Designing a nanobody against a helix-turn-helix protein

The target is a helix-turn-helix domain-containing protein from Actinomycetes, and the sequence used may be just one domain of it. The binder is a nanobody (VHH) of 122 residues.

Target sequence: MPADDHRVITRLEALLDERGMTLAALADATGVTVVNLSVLKNNRAKAIRFSTLTAICDALACEPGDVLVLG

Starting nanobody: QVQLQESGGGSVQAGGSLTLSCAASGYTYSIRLSGWFRQAPGKENEGVAAITVRAGVTTYADSVKGRFTISRDNAKDTVYLRMNSLKPEDTAIYYCASATKGPLSPDSLDYWGQGTQVTVSS

Structure prediction before any mutation:
Amino acid sequence: MPADDHRVITRLEALLDERGMTLAALADATGVTVVNLSVLKNNRAKAIRFSTLTAICDALACEPGDVLVLG
Amino acid sequence: QVQLQESGGGSVQAGGSLTLSCAASGYTYSIRLSGWFRQAPGKENEGVAAITVRAGVTTYADSVKGRFTISRDNAKDTVYLRMNSLKPEDTAIYYCASATKGPLSPDSLDYWGQGTQVTVSS
């Protein structure tokens, strides 16, 4: 599986800034570790579970298309 | 097609408490964010508090932190603002508002109530 062959990037840092929310607060709200969220925020993740994406969207009041874009 | 109805406003002495309620009706399925804004005479609209519907994440204006608490009863589609330690500068018309998504700002909110007056006398 060519896990690195993609152009998906996240807008997670921008969304956190717009909400005035820290990564730690998002971790508390989603149940996802700060480490895993940092990997995602810094565009180092190779995949995201739909359950993780849902939790992020619920915490940030947004849609998956607000979180993920193509670079 | 979403209607918001505020209640619980009134007059109170400084240091007192009030709880505002906002009941939503209609097609509320898309609402993800609920909150309270206020406008005092001659001032701009100010965001007071917000809560995300599903995750329950709350945010507050610095001017009300520690004194006001927002909460939501999702079964009743009702959001509350418990206001303690009220000050004369809290006097304003308080508006319930909701949105399909963030951020928390007047420009991003889709539905507004009619407003309820809160008056705090010294």

The site comprises target residues E18, R19, A25, A29, C57, D58, A59 and L60 in helices, and G20, M21, A61, C62 and E63 in loops. Numbering runs sequentially along each chain, without an antibody scheme. All structures and outcomes here were computed rather than measured, and real binding may differ.

The starting nanobody, which the model could not place reliably on the target, was the first incumbent, or best design so far. Each variant was made from the incumbent and compared with it. Edits always refer to the nanobody, and target residues are identified as such.

1. R32→I/R54→H/A55→I/T59→R, in CDR1 and CDR2, was predicted to impair binding. The edits exchanged two arginines for isoleucine and histidine, enlarged an alanine and added a positive charge at position 59. Neither design had a reliable pose, so no contact explained the decline. The starting design remained the incumbent.

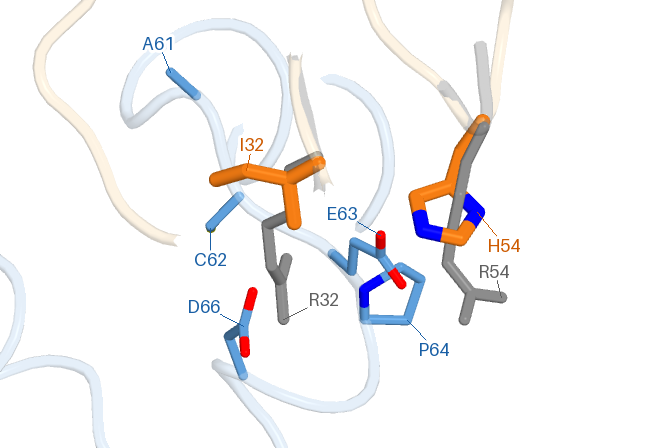
R32→I/R54→H near target A61, E63 and D66, with the old binder laid onto the new pose; old side chains are gray, new ones orange and target residues blue. Each close-up shows one of several predicted models, with close polar atoms joined by dashes; only those that persist from model to model count as bonds in the text.

2. K101→R/P103→L, both in CDR3, left the modelled interaction about the same. The first edit preserved a positive charge, and the second replaced a rigid proline with a more flexible hydrophobic residue. The nanobody's placement was still uncertain, and neither edit was kept.

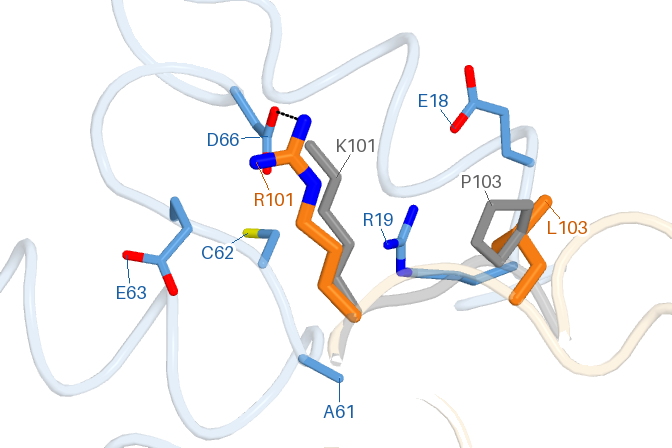
K101→R/P103→L with target E18, R19, A61, E63 and D66.

3. With R54→I/T59→K in CDR2 and K101→R/G102→F in CDR3, the modelled interaction got weaker. This variant moved a positive charge within CDR2 and put an aromatic ring where CDR3 had a glycine. No dependable pose emerged to show which change mattered, and the incumbent stayed.

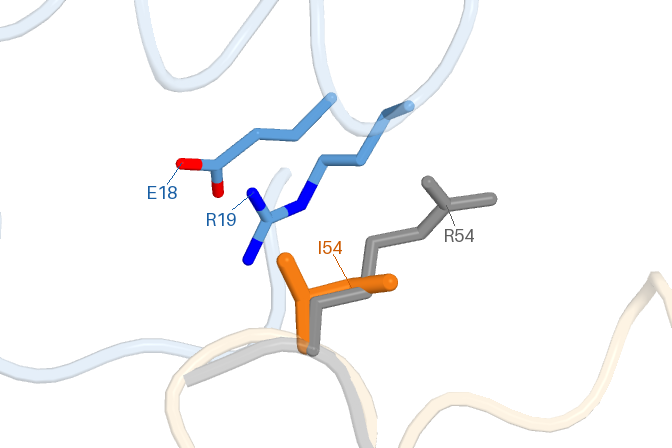
R54→I near target E18 and R19, with the old binder laid onto the new pose.

4. V57→W/G102→W, in CDR2 and CDR3, was predicted to improve binding greatly. A defined pose appeared, with W57 lying against target R19 and M21. W102 packed against target R19 and A61, and its backbone formed a hydrogen bond with that of A61. A broad indole ring suits both methionine and the long side chain of arginine, so the tryptophans probably supplied packing surface that valine and glycine lacked. Their separate shares were unknown. This variant became the incumbent.

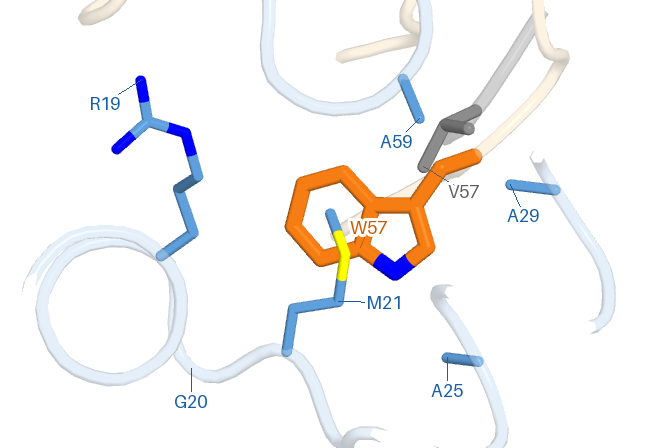
V57→W with target R19, M21, A25, A29 and A59.

5. R32→K/T100→R/K101→N/D107→P, the first in CDR1 and the rest in CDR3, was predicted to be helpful. K32 preserved the arginine's salt bridge to target E63 and its packing on A61, and also reached C62. R100 made a second salt bridge to target E63, where threonine had made no lasting contact. N101 gave up the lysine's salt bridge to target D66, but packed along A61, C62 and E63 and hydrogen-bonded to E63. Position 107 had no persistent contact before or after. The gain plausibly came from gathering complementary groups around one target glutamate, and all four edits were carried forward.

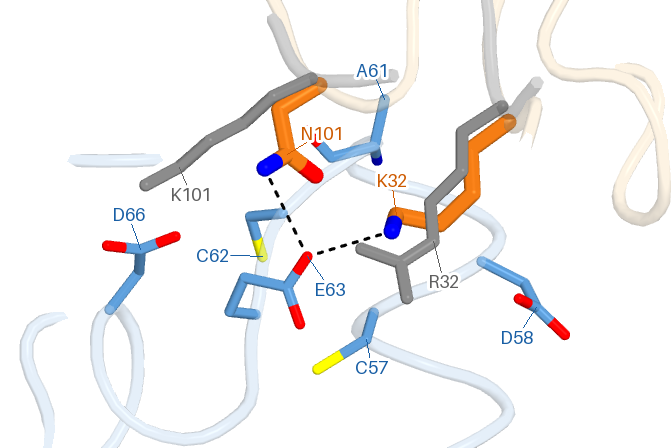
R32→K/K101→N with target D58, A61, C62, E63 and D66.

6. S34→A/L104→F/S105→L/L109→M, one edit in CDR1 and three in CDR3, made the modelled interaction stronger. None of these positions touched the target consistently, before or after. Elsewhere, nanobody T52 gained a hydrogen bond to the backbone of target A59 and nanobody A55 settled against target D58, while nanobody L33 lost its packing on target A61. The edits may have adjusted how the loops sat, although the contacts did not show how. The variant became the incumbent.

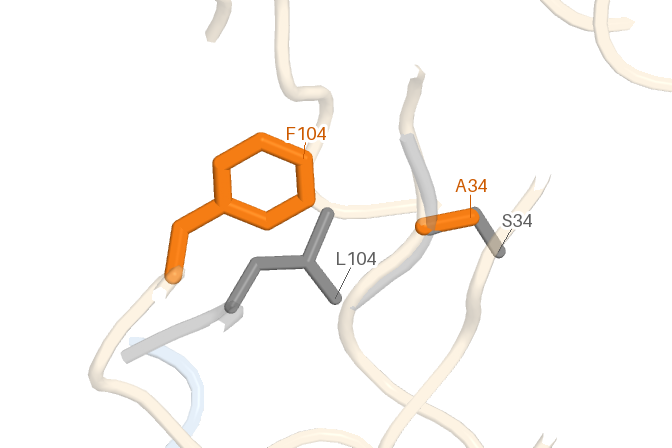
S34→A/L104→F, with no target residue near enough to be drawn.

7. K32→R/W57→V/R100→T/W102→G, which restored starting residues in all three CDRs, was predicted to be very harmful. R32 formed salt bridges to target D58 and E63, but T100 only grazed E63. V57 touched target M21 and A59 and no longer reached R19. G102 kept the backbone hydrogen bond to target A61 and made another to R19, but had no ring to pack there. Nanobody T52 also lost its hold on target A59. The new polar contacts apparently could not compensate for these losses, and the incumbent stood.

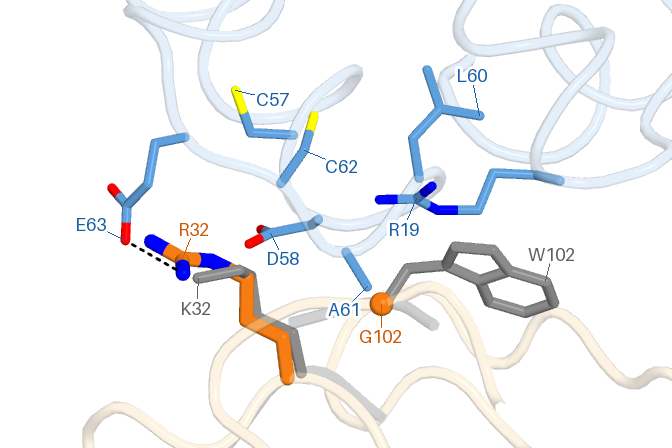
K32→R/W102→G with target R19, D58, A61 and E63.

8. The modelled interaction got much weaker with L33→Y/R54→N, in CDR1 and CDR2. In the incumbent, L33 only brushed target A61, and R54 packed against target D58. The variant had no reliable pose. Tyrosine may have been too bulky, or asparagine may have lacked the reach and positive charge that suit a neighbouring aspartate. Both edits were discarded.

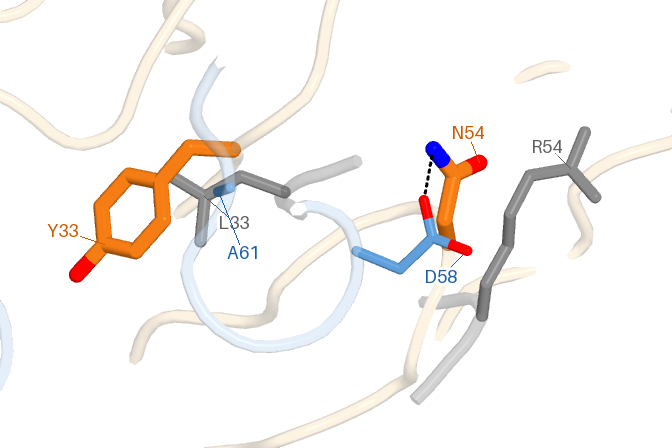
L33→Y/R54→N with target D58 and A61.

9. T52→V/W57→E, both in CDR2, was predicted to impair binding severely, and the pose became uncertain. Valine is about the size of threonine but has no hydroxyl to bond with the backbone of target A59. Glutamate could in principle pair with target R19, but seemed a poor substitute for a ring that also covered the hydrophobic M21. The incumbent was retained.

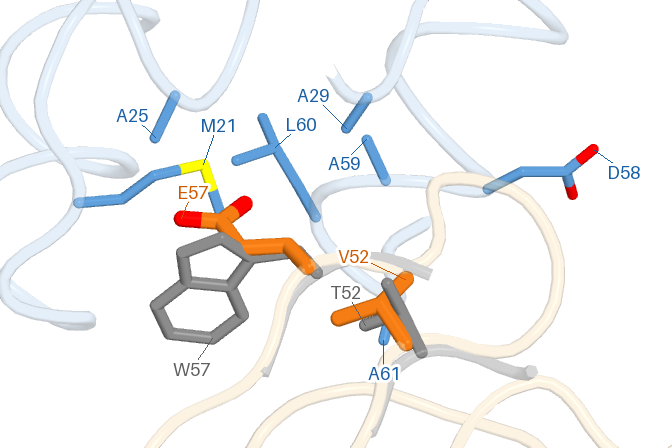
T52→V/W57→E near target M21, D58 and A59, with the variant laid onto the earlier design's pose.

10. R54→Y/R100→K/N101→D/W102→K, in CDR2 and CDR3, weakened the modelled interaction sharply and left no trustworthy pose. Incumbent N101 hydrogen-bonded to target E63 and to the backbone of C62. Aspartate lacks its amide donor and would bring a negative charge close to E63, while K102 would put a positive charge near target R19. Repulsion was therefore plausible, though the residues facing target D58 and bridging to E63 had changed too. Nothing was kept.

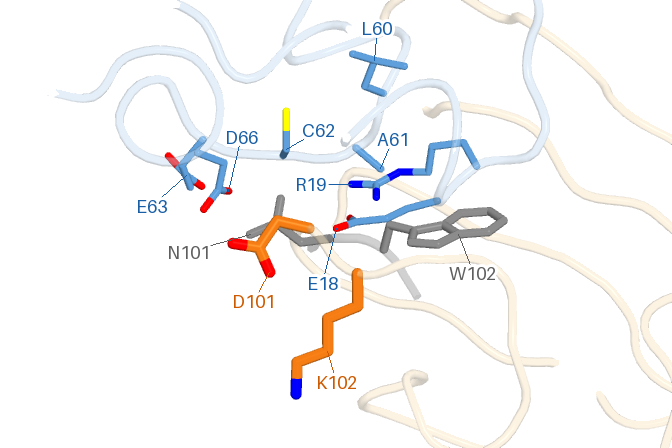
N101→D/W102→K with target R19, A61, C62 and E63.

11. K32→N/T52→N/R100→K/N101→S, spread over the three CDRs, was predicted to be highly harmful. K32, R100 and N101 had all engaged target E63, and T52 had bonded to target A59. The replacements were polar, yet the model could no longer place the nanobody with confidence. Polarity alone was apparently insufficient once charge, length and shape changed. The incumbent stayed.

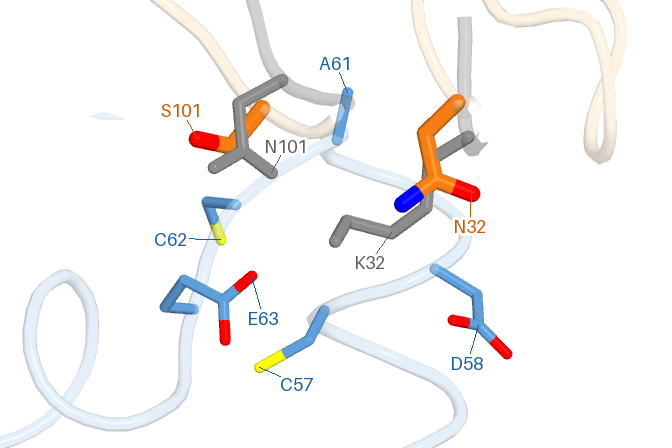
K32→N/N101→S with target A61, C62 and E63.

12. For L33→V/T52→S/R100→W/W102→D, also spanning the three CDRs, predicted binding was far poorer and the pose unresolved. The first two edits were modest, but W100 could not reproduce the arginine's salt bridge to target E63, and D102 removed the ring from target R19. A tryptophan two positions away did not appear to replace the one lost. The variant was set aside.

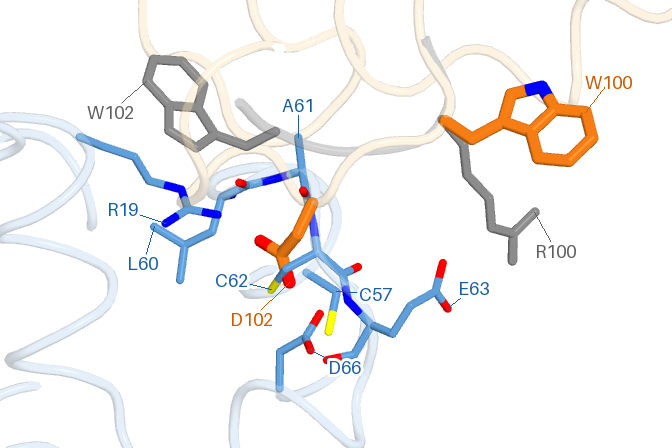
R100→W/W102→D near target R19, A61 and E63, with the variant laid onto the earlier design's pose.

13. L33→P/T52→S/W57→L/R100→K, with edits in each CDR, was predicted to impair binding greatly. Serine kept a hydroxyl for target A59, leucine a hydrophobic surface for M21, and lysine a charge for E63, but no dependable pose remained. The smaller side chains may have fitted less well, or proline may have distorted CDR1. The incumbent was unchanged.

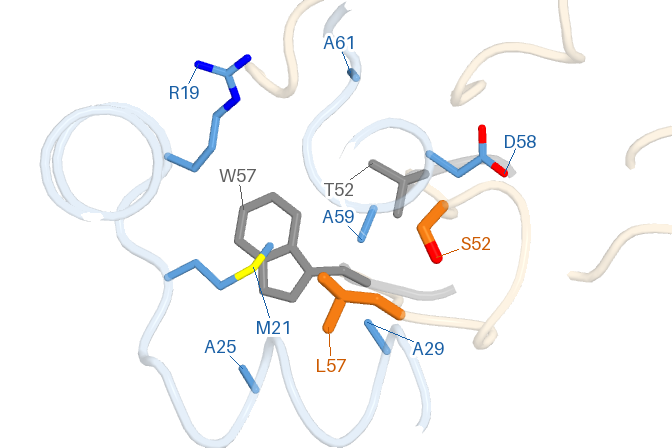
T52→S/W57→L with target R19, M21 and A59.

14. T52→H/A55→T/R100→I/W102→N, in CDR2 and CDR3, gave a much weaker modelled interaction with no settled pose. Nanobody A55 had nestled against target A29, D58 and A59, with T52 also on A59, so larger residues may have crowded this patch. CDR3 meanwhile lost both the charge facing target E63 and the ring on R19. These edits were dropped.

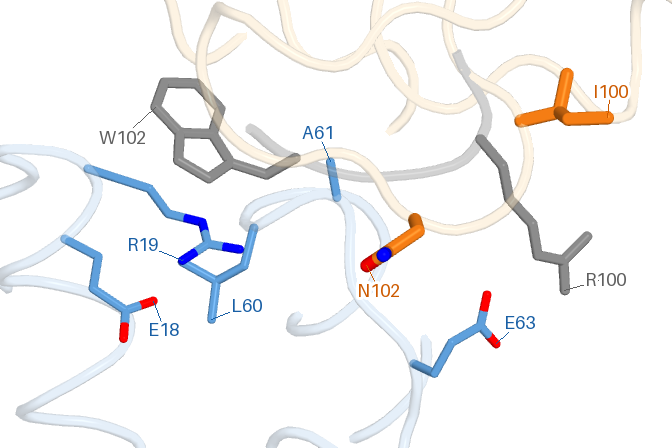
R100→I/W102→N near target R19, A61 and E63, with the variant laid onto the earlier design's pose.

15. T52→A/R100→K, in CDR2 and CDR3, was predicted to be very harmful, although a pose survived. A52 lost the hydrogen bond and packing with target A59 and merely grazed D58. K100 made no salt bridge to target E63 and only brushed A61. Nanobody A55 also lost contact with target A29 and D58, and W57 with target R19. Positive charge alone thus did not preserve the bridge in this variant, perhaps because it needed arginine's reach or because the nanobody had shifted. The incumbent held.

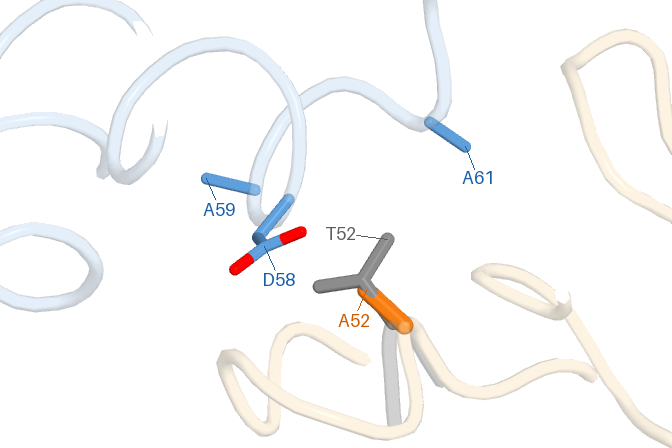
T52→A with target D58, A59 and A61.

16. W57→H/R100→L/N101→T/W102→V, in CDR2 and CDR3, made the modelled interaction far weaker. Both tryptophans on target R19 gave way to smaller residues, and the arginine and asparagine engaging target E63 were replaced. The pose became unreliable, as might be expected from disturbing both patches at once, and no edit was retained.

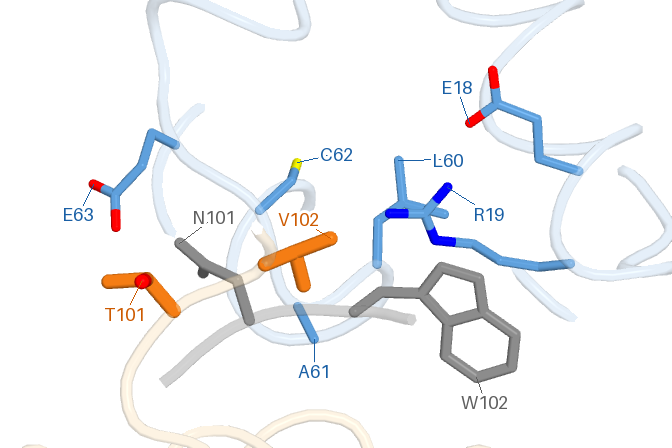
N101→T/W102→V near target R19, A61, C62 and E63, with the variant laid onto the earlier design's pose.

17. K32→R/W57→V, in CDR1 and CDR2, was predicted to impair binding substantially. R32 added a salt bridge to target D58 and kept the one to E63, but left C62. V57 packed on target M21 and A59 without reaching R19. Nanobody A55 lost its packing on target A29, and N101 its packing on target E63. Since R32 had been compatible with the large gain in variant 4, the missing tryptophan was the likelier cause, though it was not tested alone. The incumbent remained.

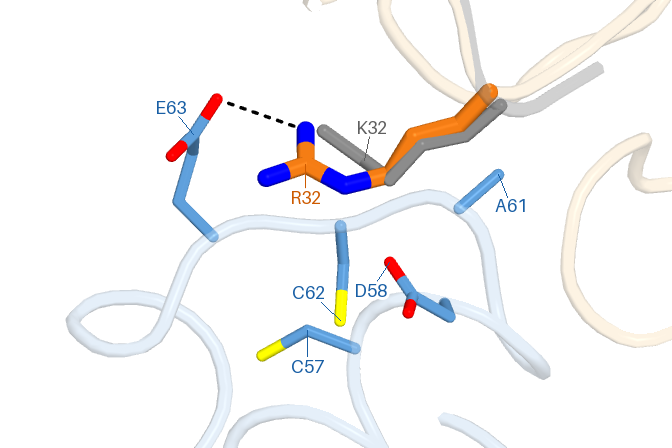
K32→R with target D58, A61, C62 and E63.

18. With T52→K/W102→S, in CDR2 and CDR3, the modelled interaction weakened greatly and the pose was no longer credible. Lysine put a long, charged chain where a compact threonine had met the backbone of target A59. Serine could in principle keep the backbone bond to target A61, but offered little surface for R19. Either edit could have been responsible, and neither was kept.

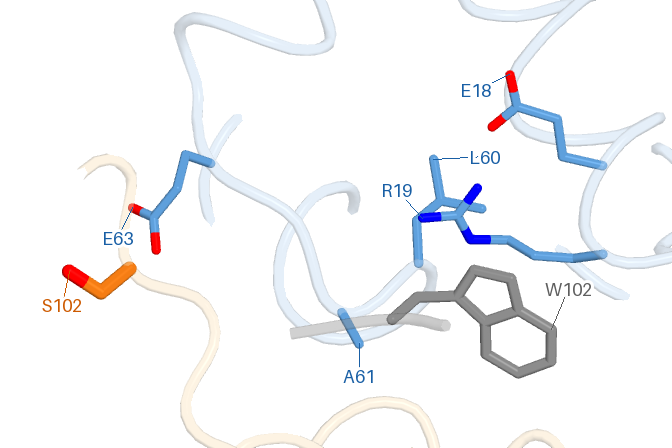
W102→S near target R19, A61 and E63, with the variant laid onto the earlier design's pose.

19. R54→S/R100→I, in CDR2 and CDR3, was predicted to be strongly harmful. It removed the arginine resting on target D58 and the one bridging to target E63. Both tryptophans remained, yet the model found no reliable placement, which suggested that this acidic stretch needed at least one of those arginines. The incumbent stayed.

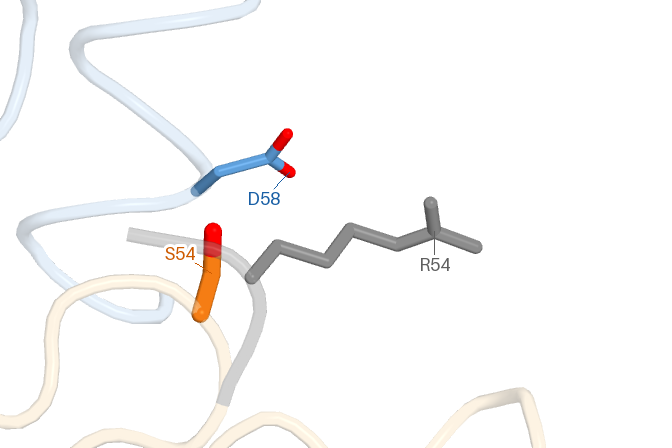
R54→S with target D58.

The best design overall was variant 6, which had a confidently modelled interface and far better predicted binding than the start. It carried R32→K/S34→A/V57→W/T100→R/K101→N/G102→W/L104→F/S105→L/D107→P/L109→M.

Final nanobody: QVQLQESGGGSVQAGGSLTLSCAASGYTYSIKLAGWFRQAPGKENEGVAAITVRAGWTTYADSVKGRFTISRDNAKDTVYLRMNSLKPEDTAIYYCASARNWPFLPPSMDYWGQGTQVTVSS

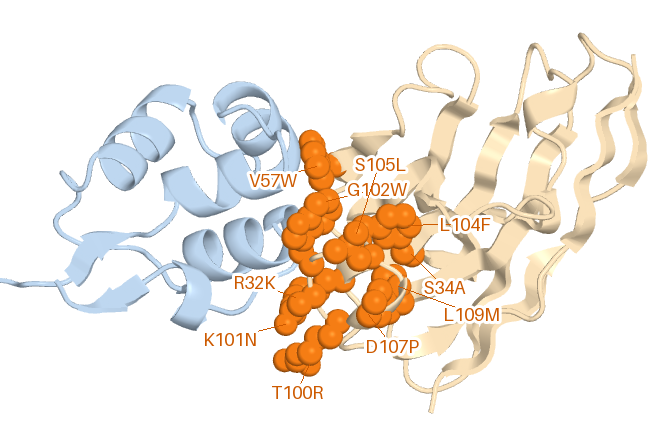
The whole final complex, with the target pale blue, the nanobody pale orange and side chains that differ from the start as orange spheres.

The predictions favored a binder that engaged three parts of this target, although every variant combined edits, so the preferences at individual positions are inferences. At target R19 they favored large aromatic side chains, with nanobody W57 also covering target M21 and nanobody W102 bonding through its backbone to target A61. Around target E63 they favored positive charges and a neutral hydrogen-bond donor, supplied by nanobody K32, R100 and N101, the last also bonding to the backbone of target C62. At target A29, D58 and A59 they favored a close fit from CDR2, with a small alanine at 55, a threonine at 52 bonding to the A59 backbone, and an arginine at 54 resting on D58.

The changes to avoid, by the same predictions, were smaller or charged replacements for either tryptophan, loss of T52 or R54, and an acidic residue at nanobody position 101. Even conservative swaps, such as lysine for R100 or serine for T52, appeared only in variants that fared far worse. The model favored keeping the aromatic packing and the polar contacts together, and an extra salt bridge did not rescue variants that gave up that packing.